# Changes to a minibinder against serine acetyltransferase

The target was serine acetyltransferase from Gordonibacter pamelaeae, possibly a single domain of it.

Target sequence: MLRKYGLEIPAAATIGGGLYLGHAFNITVNPAAVIGRNCNLHKGVTIGQENRGKRKGAPRIGDRVWIGANSTVVGNVSIGTDVLIAPNSYVNCDVPSHSIVLGSPCKIIPRANATEGYINSRV

Starting binder sequence: MYVKVIYKDGSEKIISPEEVREYAKDPNVVKLVFYDDKGEPSIMRLADPNQNREQVDIYLKAYEQ

Structure prediction before any mutation:
């Protein structure tokens, strides 16, 4: 059974205002994750920790990050501001601000205003 | 950039970026593979129609110019 709506967003997670959950189903956020303002998370998204190695820890995600359906962001990585992560992406590395991220393994493409037209923002 | 279409039967076809939206709607297509100017692939796996539309839009935005 989904936990009612399949959401696992713990109180311990640090999340900025304006979070949007598109089809809030099967979304999991690690308690140690940090998520900035006006982020959009879609169905099947996992923001998870890494238990070993150089990326041990959980992600720090900036403002205006759009994370497409069924994508995974894992480990002690920094995701900047204005980052558009395509559906079905696997992100285990740092992503600069103003980027589009594609695929598994992910490709990072610099793009000014990457999230323009995608973010449902209130703040 | 060029795009390779991969069908359910394993056959392949090279298409132009302008044709991507057409092929993403074809029920016999399982993936579109986008190759950059260095020949590095990004694999777009087709799913449901709404996700496919979002993926196509984002991939084309990324490879635009």
């Amino acid at each position: 059974m989904l936990r009612k709506y399949g959401l696992e967003i713990p109180a311990a997670a640090t999340i900025g205002g304006g979070l949007y959950l598109g089809h809030a189903f099967n979304i999991t956020v690690n308690p140690a994750a940090v998520i900035g303002r006006n982020c959009n998370l879609h169905k099947g998204v996992t923001i998870g920790q890494e238990n070993r190695g150089k990326r041990k820890g959980a992600p720090r995600i900036g403002d205006r990050v759009w994370i497409g359906a069924n994508s995974t962001v894992v480990g002690n990585v920094s995701i900047g501001t204005d980052v558009l992560i395509a559906p079905n992406s696997y992100v285990n590395c740092d992503v600069p601000s103003h980027s589009i991220v594609l695929g598994s393994p992910c490709k990072i493409i610099p793009r000014a205003n990457a999230t323009e037209g995608y973010i449902n923002s209130r703040v | 950039m060029y795009v390779k279409v991969i069908y359910k039967d394993g056959s392949e076809k090279i298409i132009s970026p302008e044709e991507v939206r057409e092929y993403a709607k074809d029920p016999n297509v399982v993936k579109l593979v986008f190759y950059d100017d260095k020949g590095e692939p990004s694999i777009m796996r087709l799913a449901d129609p709404n996700q496919n539309r979002e993926q196509v839009d984002i991939y084309l935005k990324a490879y635009e110019q």

All structures and shifts in binding were computed predictions, and none was checked by experiment.

Step 1. Glu54Tyr and Tyr59Lys changed the binder's second helix, where Glu54 had rested against target Trp66 and Tyr59 against target Leu102. The variant was predicted to bind far more weakly, and the starting design remained the parent sequence. No reliable placement on the target emerged. A charged lysine may have been a poor partner for the nonpolar leucine, but its effect could not be separated from that of the new tyrosine.

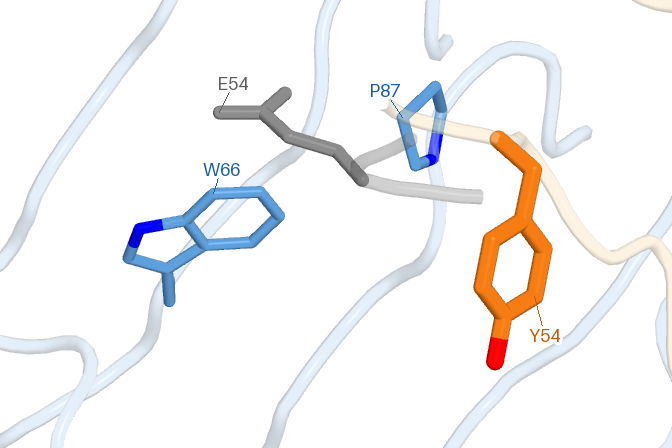
Glu54Tyr overlaid on the parent's pose near target Trp66 and Pro87, with the old side chain gray, the new one orange and target residues blue. In every panel, a dashed line is a polar contact in that particular model; only those that persist from model to model count as bonds in the text.

Step 2. Lys61Trp replaced a second-helix lysine that lay against target Leu84, Ile100 and Ala114 and hydrogen-bonded through its backbone to target Arg111. The change was predicted to weaken binding and was dropped. Tryptophan kept those contacts and also pressed against Arg111, but binder Ala62 lost touch with target Leu102. The rigid ring may have fitted this patch less well than a flexible lysine.

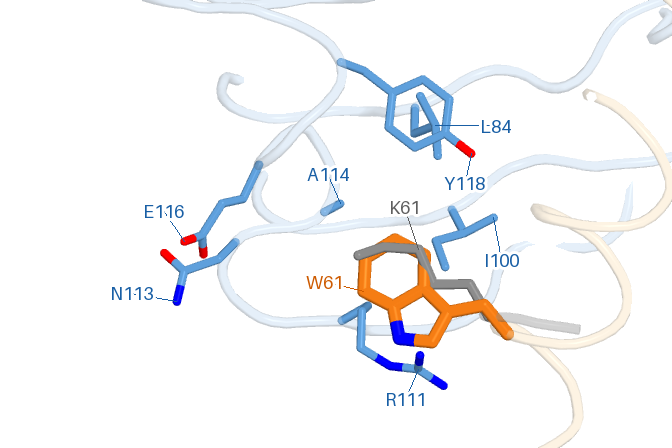
Lys61Trp among target Leu84, Ile100, Arg111 and Ala114.

Step 3. Tyr59Phe removed the hydroxyl from the ring that met target Leu102, while Glu64Phe replaced a residue of the same helix with no lasting target contact. Together they were expected to enhance affinity, and both entered the parent sequence. Phe59 touched target Gly103 as well as Leu102, whereas Phe64 found no steady partner. Binder Ile43 gained a backbone-to-backbone hydrogen bond with target Ser104, although binder Ala62 lost its contact with Leu102. A wholly nonpolar ring plausibly suited the surface around the leucine, but neither change was tested alone.

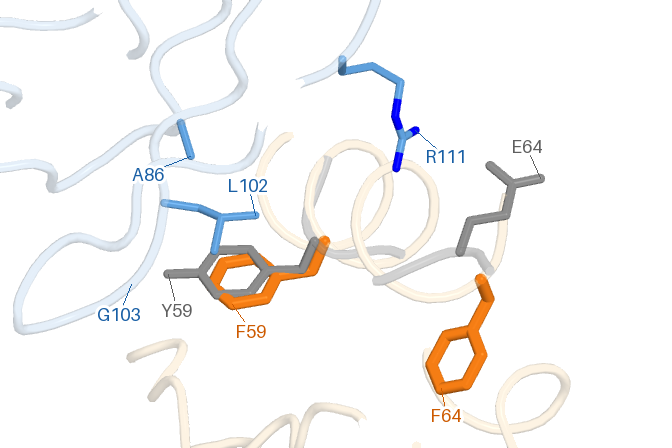
Tyr59Phe and Glu64Phe with target Ala86, Leu102, Gly103 and Arg111.

Step 4. Glu40Gly and Pro41Lys altered the binder's fourth strand, where the backbone of Glu40 hydrogen-bonded to target Lys107 and Pro41 only grazed that lysine. Predicted binding stayed about the same, so the parent sequence was kept. Gly40 lost the hydrogen bond, and Lys41 remained at the fringe of the interface. Binder Arg45 gained a hydrogen bond to target Ser104 and binder Gln51 one to target Asn70, while binder Tyr63 parted from target Leu102. These gains and losses may have offset each other.

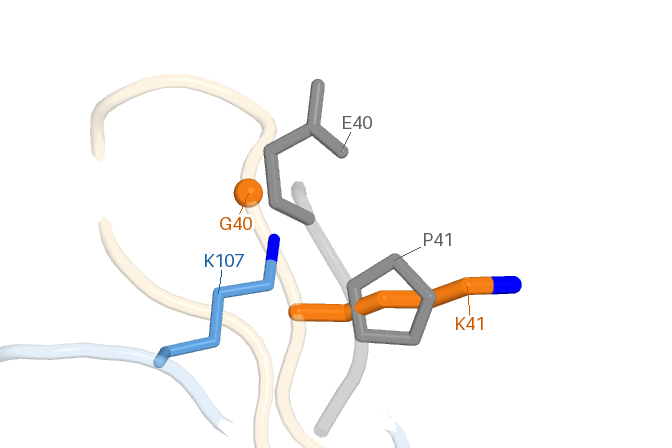
Glu40Gly and Pro41Lys beside target Lys107.

Step 5. Pro41Lys was tried again, now with Gln55Glu. The proline had skimmed target Lys107, and Gln55, in the second helix, had leaned on target Pro87. This pair was predicted to strengthen binding and was carried forward. Glu55 kept the Pro87 contact and added a hydrogen bond to target Asn88, while Lys41 hardly engaged the target. Binder Arg45 gained hydrogen bonds to target Ser104, but binder Asp48 lost its salt bridge with target Lys43, and binder Gln51 let go of Pro87 and Asn88. A carboxylate accepts hydrogen bonds well from an asparagine amide, which offered a possible reason, though the benefit could be assigned only to the pair.

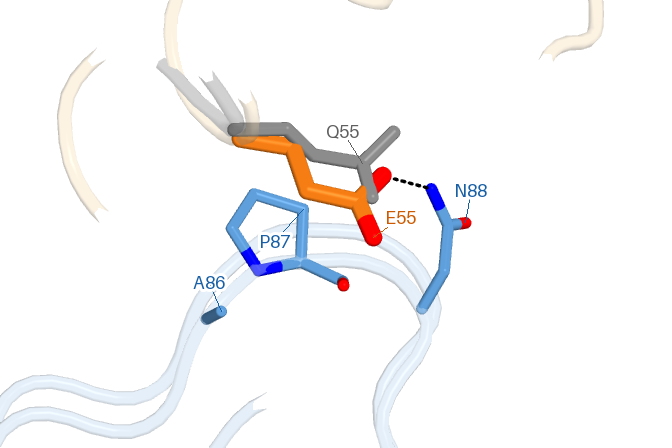
Gln55Glu near target Ala86, Pro87 and Asn88.

Step 6. Glu22Ser changed a first-helix residue with no stable target contact, and Ser42Ile a fourth-strand residue that lightly brushed target Leu102 and Lys107. The combination was expected to reduce affinity greatly and was discarded. Ile42 settled against both target residues, Ser22 stayed unengaged, and binder Lys61 gained hydrogen bonds to the backbone of target Ala114 and Glu116. These added contacts did not explain the decline.

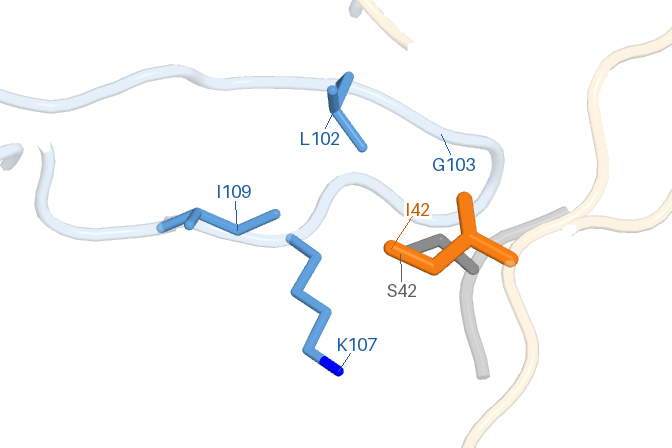
Ser42Ile with target Leu102, Gly103, Lys107 and Ile109.

Step 7. Lys41Ser came with Tyr63Glu. In the parent sequence, Lys41 scarcely reached target Lys107, while Tyr63, in the second helix, lay against target Ile109. Binding was predicted to be much weaker, and neither change was kept. The variant could not be positioned on the target with confidence. Exchanging an aromatic ring for a carboxylate beside an isoleucine probably sacrificed nonpolar contact, although the serine may also have contributed.

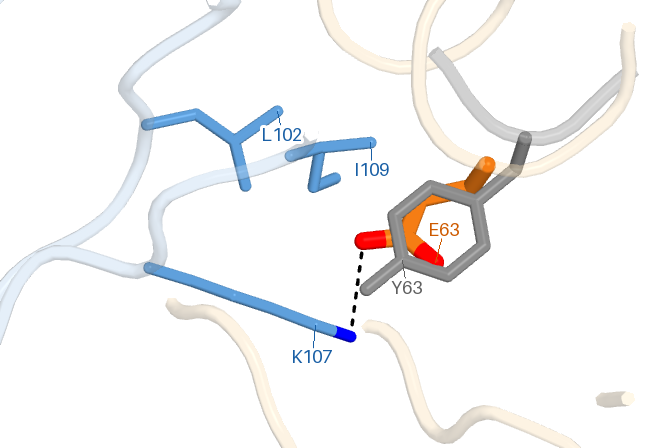
Tyr63Glu beside target Leu102, Lys107 and Ile109.

Step 8. Gln51Asp changed a binder loop residue that by then made only glancing contact with target Lys43. The variant was predicted to bind more tightly and became the parent sequence. Asp51 formed a salt bridge with that lysine, which had lost its earlier acidic partner in step 5. Elsewhere, target Lys107 gained a salt bridge with binder Glu40 and a hydrogen bond with the backbone of binder Lys41. Because the change was made alone, the gain belonged to it, most likely through placing a negative charge beside a positive one.

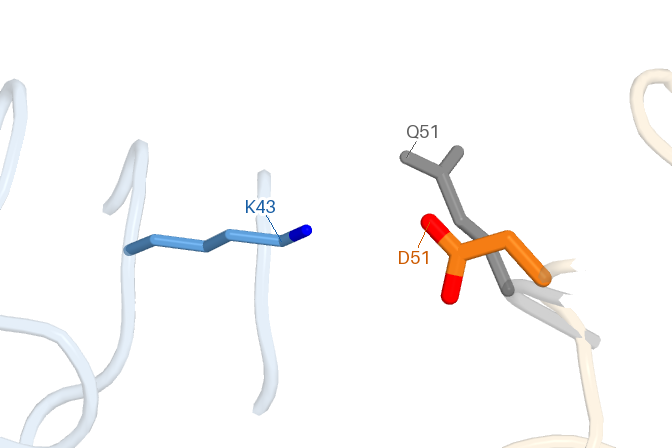
Gln51Asp next to target Lys43.

Step 9. Lys41Asp and Gln65Glu added acidic residues to the fourth strand and the binder's C-terminus. The backbone of Lys41 had hydrogen-bonded to target Lys107, and Gln65 had just reached target Arg111. The pair was predicted to weaken binding and was set aside. Both new residues made only marginal contact with those partners, and the backbone hydrogen bond disappeared, although binder Asp36 gained a salt bridge with Lys107. Placing acids near basic target residues was apparently not enough when neither formed a salt bridge of its own.

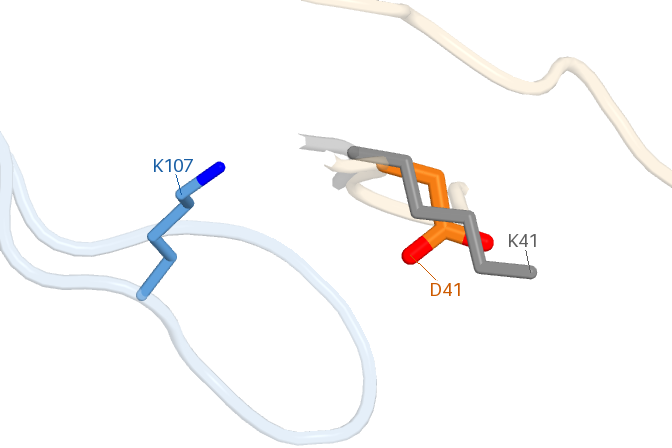
Lys41Asp near target Lys107.

Step 10. Ala62Gly removed a second-helix methyl group that sat against target Ile100, at a position whose backbone hydrogen-bonded to target Arg111. The change was expected to reduce affinity, so alanine stayed. Glycine preserved the hydrogen bond but lost the Ile100 contact. Binder Lys41 also lost its bond to target Lys107, which paired with binder Asp36, and binder Arg45 no longer nestled against target Ser104. The missing nonpolar contact and glycine's tendency to destabilize helices were both plausible causes.

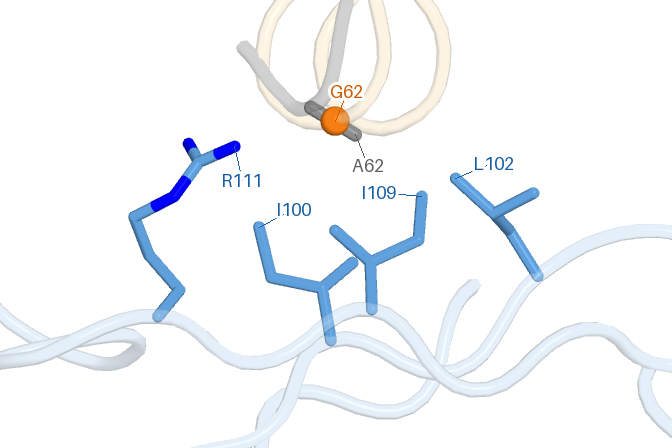
Ala62Gly among target Ile100, Leu102, Ile109 and Arg111.

Step 11. Ile43Arg put a long, charged side chain on the binder's fourth strand, where Ile43 had shared a backbone-to-backbone hydrogen bond with target Ser104. This single change was predicted to weaken binding sharply and was rejected. No dependable model of the complex resulted, so contacts could not show why. Since the original bond used only the backbone, the isoleucine side chain may have mattered by holding the strand in position.

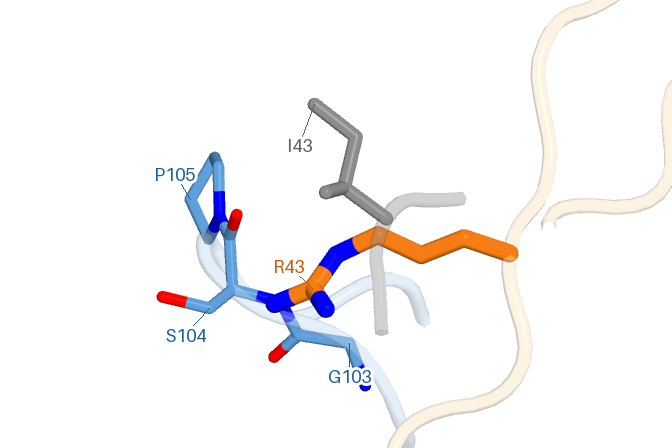
Ile43Arg overlaid on the parent's pose near target Gly103, Ser104 and Pro105.

Step 12. Lys61Ala shortened the helix side chain that in this parent sequence stretched across target Leu84, Ile100, Ala114 and Tyr118. The variant was predicted to bind more weakly and was not retained. Alanine kept the backbone hydrogen bond to target Arg111 but reached none of those other residues. Lysine has a long hydrocarbon stem beneath its charge, and that stem probably supplied useful nonpolar contact here.

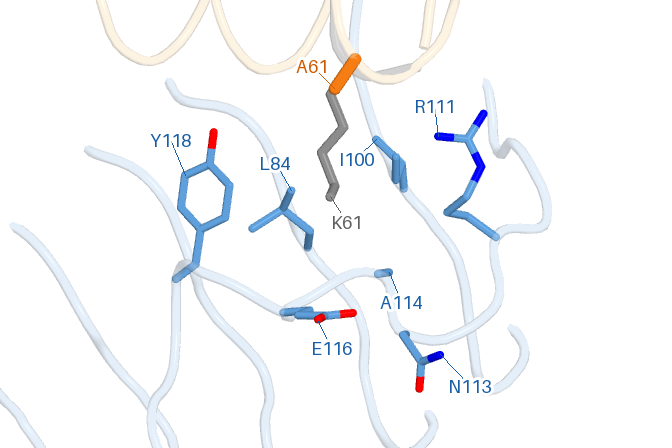
Lys61Ala with target Leu84, Ile100, Arg111, Ala114 and Tyr118.

Step 13. Lys61Glu and Ala62Trp changed adjacent helix residues. Both had touched target Ile100 and bonded through their backbones to target Arg111, and the lysine had also covered target Leu84, Ala114 and Tyr118. A large reduction in affinity was expected, and the parent sequence stood. The variant's position on the target was left uncertain. Tryptophan may have been too large for the space alanine occupied, while glutamate brought a negative charge to a mostly nonpolar patch, but this step alone could not apportion the loss.

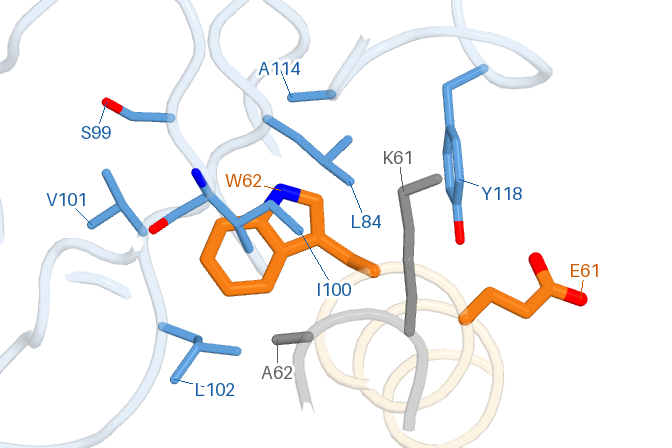
Lys61Glu and Ala62Trp overlaid on the parent's pose near target Leu84, Ile100, Leu102, Ala114 and Tyr118.

Step 14. Lys61Glu was then made alone, again replacing the side chain that spanned target Leu84, Ile100, Ala114 and Tyr118. It was predicted to weaken binding, though less severely than the pair in step 13, and was dropped. Glu61 kept the backbone bond to target Arg111 and both touched and hydrogen-bonded to Tyr118, but left the rest of the patch. Binder Lys41 also lost its bond to target Lys107. The new polar contact seemingly did not repay the lost nonpolar ones, and the comparison suggested that Ala62Trp had added harm of its own.

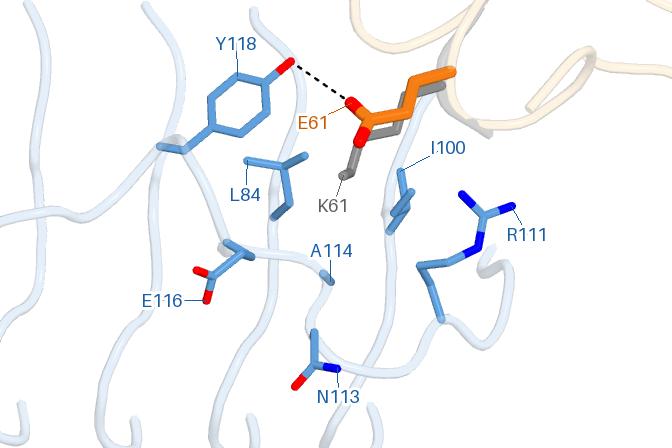
Lys61Glu among target Leu84, Ile100, Arg111, Ala114 and Tyr118.

Step 15. Glu40Asp shortened the strand residue that formed a salt bridge with target Lys107, and Phe59Gln replaced the helix ring lying over target Leu102 and Gly103. The variant was predicted to bind far more weakly and was discarded. It yielded no trustworthy bound arrangement. As in step 1, a polar residue at binder position 59 accompanied a large loss, consistent with a need for nonpolar contact there, although aspartate's shorter reach could also have mattered.

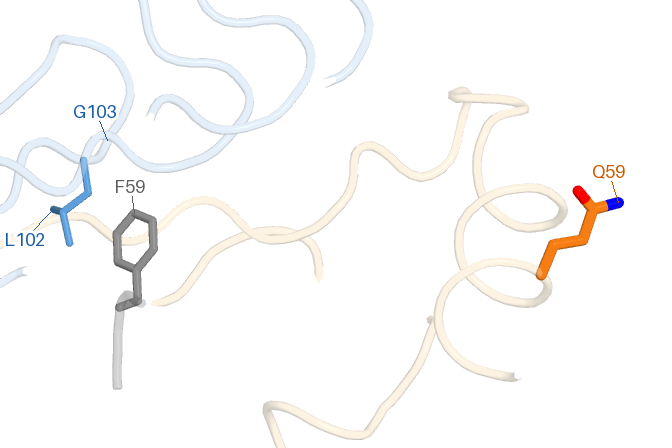
Phe59Gln overlaid on the parent's pose beside target Leu102 and Gly103.

Step 16. Ser42Val was combined with Glu55Asp. Ser42 had made faint contact with target Leu102 and Lys107, while Glu55 had rested on target Pro87 and hydrogen-bonded to target Asn88. The changes were expected to reduce affinity greatly, and neither was adopted. Val42 pressed against Lys107, and Asp55 stayed on Pro87 but lost the Asn88 bond. Binder Arg45 traded its hydrogen bonds with target Ser104 for contact with Asn88, binder Lys41 lost its bond to Lys107, and binder Tyr63 met Leu102. Aspartate may have been too short for the bond, or valine may have displaced the strand.

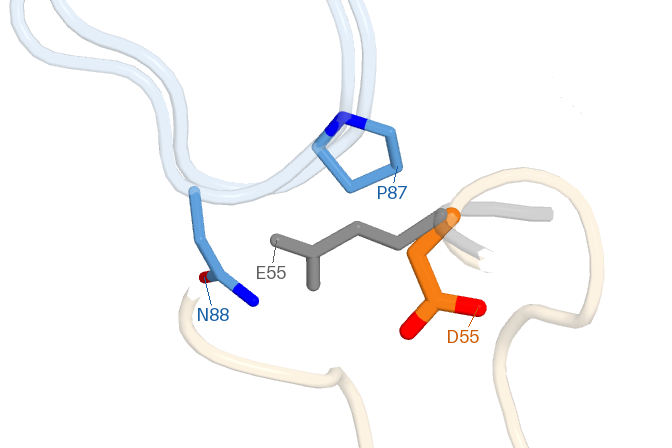
Glu55Asp beside target Pro87 and Asn88.

Step 17. Ile43Gln placed a neutral polar side chain at the binder strand position whose backbone paired with target Ser104. Binding was predicted to weaken, so isoleucine was retained. The backbone pairing survived, but binder Arg45 lost its close fit against Ser104 and its hydrogen bond to that residue's backbone. Together with step 11, this suggested that a nonpolar, beta-branched residue, a type that favors strands, supported this segment better than a flexible polar one.

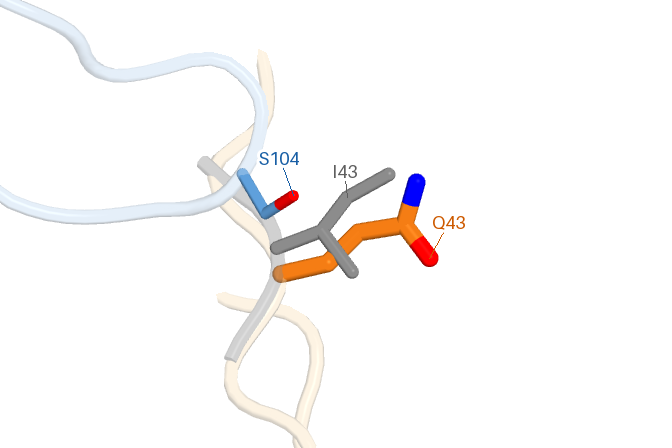
Ile43Gln next to target Ser104.

Step 18. Ser42Ala removed the hydroxyl from the serine that grazed target Leu102 and Lys107, and Glu55Ile replaced the glutamate that engaged target Pro87 and Asn88. This variant was predicted to bind much more weakly, leaving the parent sequence unchanged. Ala42 lay against Lys107, and Ile55 touched Pro87 without the hydrogen bond to Asn88. Binder Arg45 again shifted contacts from target Ser104 toward Asn88, and binder Lys41 lost its bond to Lys107. New contacts from binder Asp36 to Lys107 and binder Met44 to Leu102 did not compensate. The resemblance to step 16 suggested that the Asn88 bond, the serine or both were important.

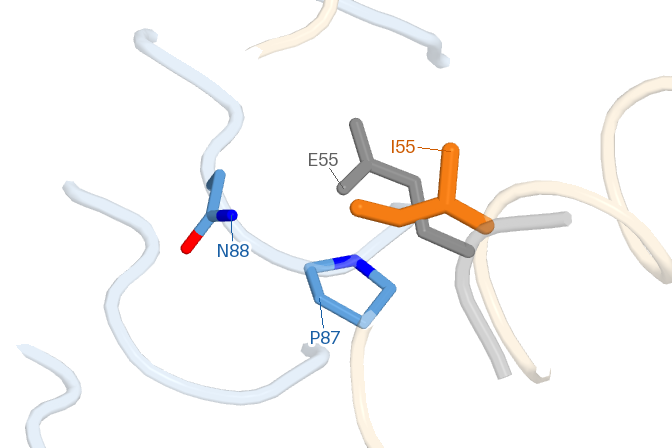
Glu55Ile beside target Pro87 and Asn88.

The best design overall was the parent sequence established in step 8, which carried Pro41Lys, Gln51Asp, Gln55Glu, Tyr59Phe and Glu64Phe. It was predicted to bind far more tightly than the starting design, and its interface was modelled with confidence.

Final binder sequence: MYVKVIYKDGSEKIISPEEVREYAKDPNVVKLVFYDDKGEKSIMRLADPNDNREEVDIFLKAYFQ

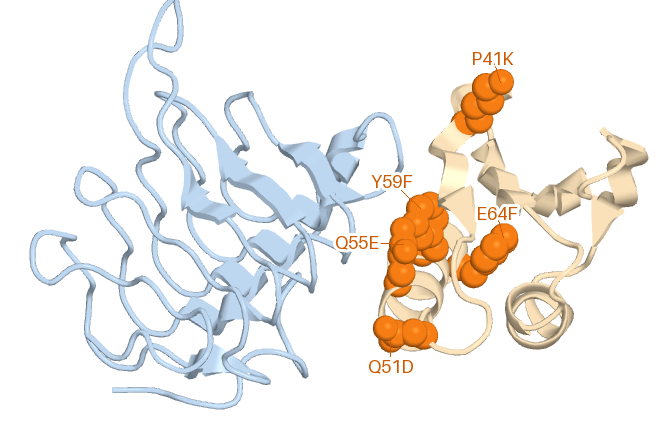
The whole final complex, with the target pale blue, the binder pale orange and the side chains that differ from the start shown as orange spheres.

Against this target, the predictions favored a binder helix that covered a largely nonpolar surface. Binder Ile58, which was never varied, lay against target Trp66, Leu84, Ala86 and Tyr118, with binder Glu54 also on Trp66. The preferred helix had phenylalanine at 59 over target Leu102 and Gly103, a small alanine at 62 against target Ile100, and an aromatic tyrosine at 63 against target Ile109. At binder position 61, a long, flexible lysine was favored over tryptophan, alanine and glutamate.

Around that helix, the predictions favored well-placed polar partners: binder Asp51 for target Lys43, binder Glu55 for target Asn88, and binder Glu40 for target Lys107, although only Asp51 was tested in isolation. They also favored a fourth strand whose backbone bonded to target Lys107 and Ser104, with a nonpolar isoleucine at binder position 43 and binder Arg45 reinforcing the hold on Ser104.

The predictions argued against polar replacements at binder position 43 and against glycine or a bulky ring at 62. On the less certain evidence of paired changes, they also disfavored polar or charged replacements for the rings at 59 and 63, a shorter or nonpolar side chain at 55, and nonpolar replacements for Ser42, even when these added contact with the target.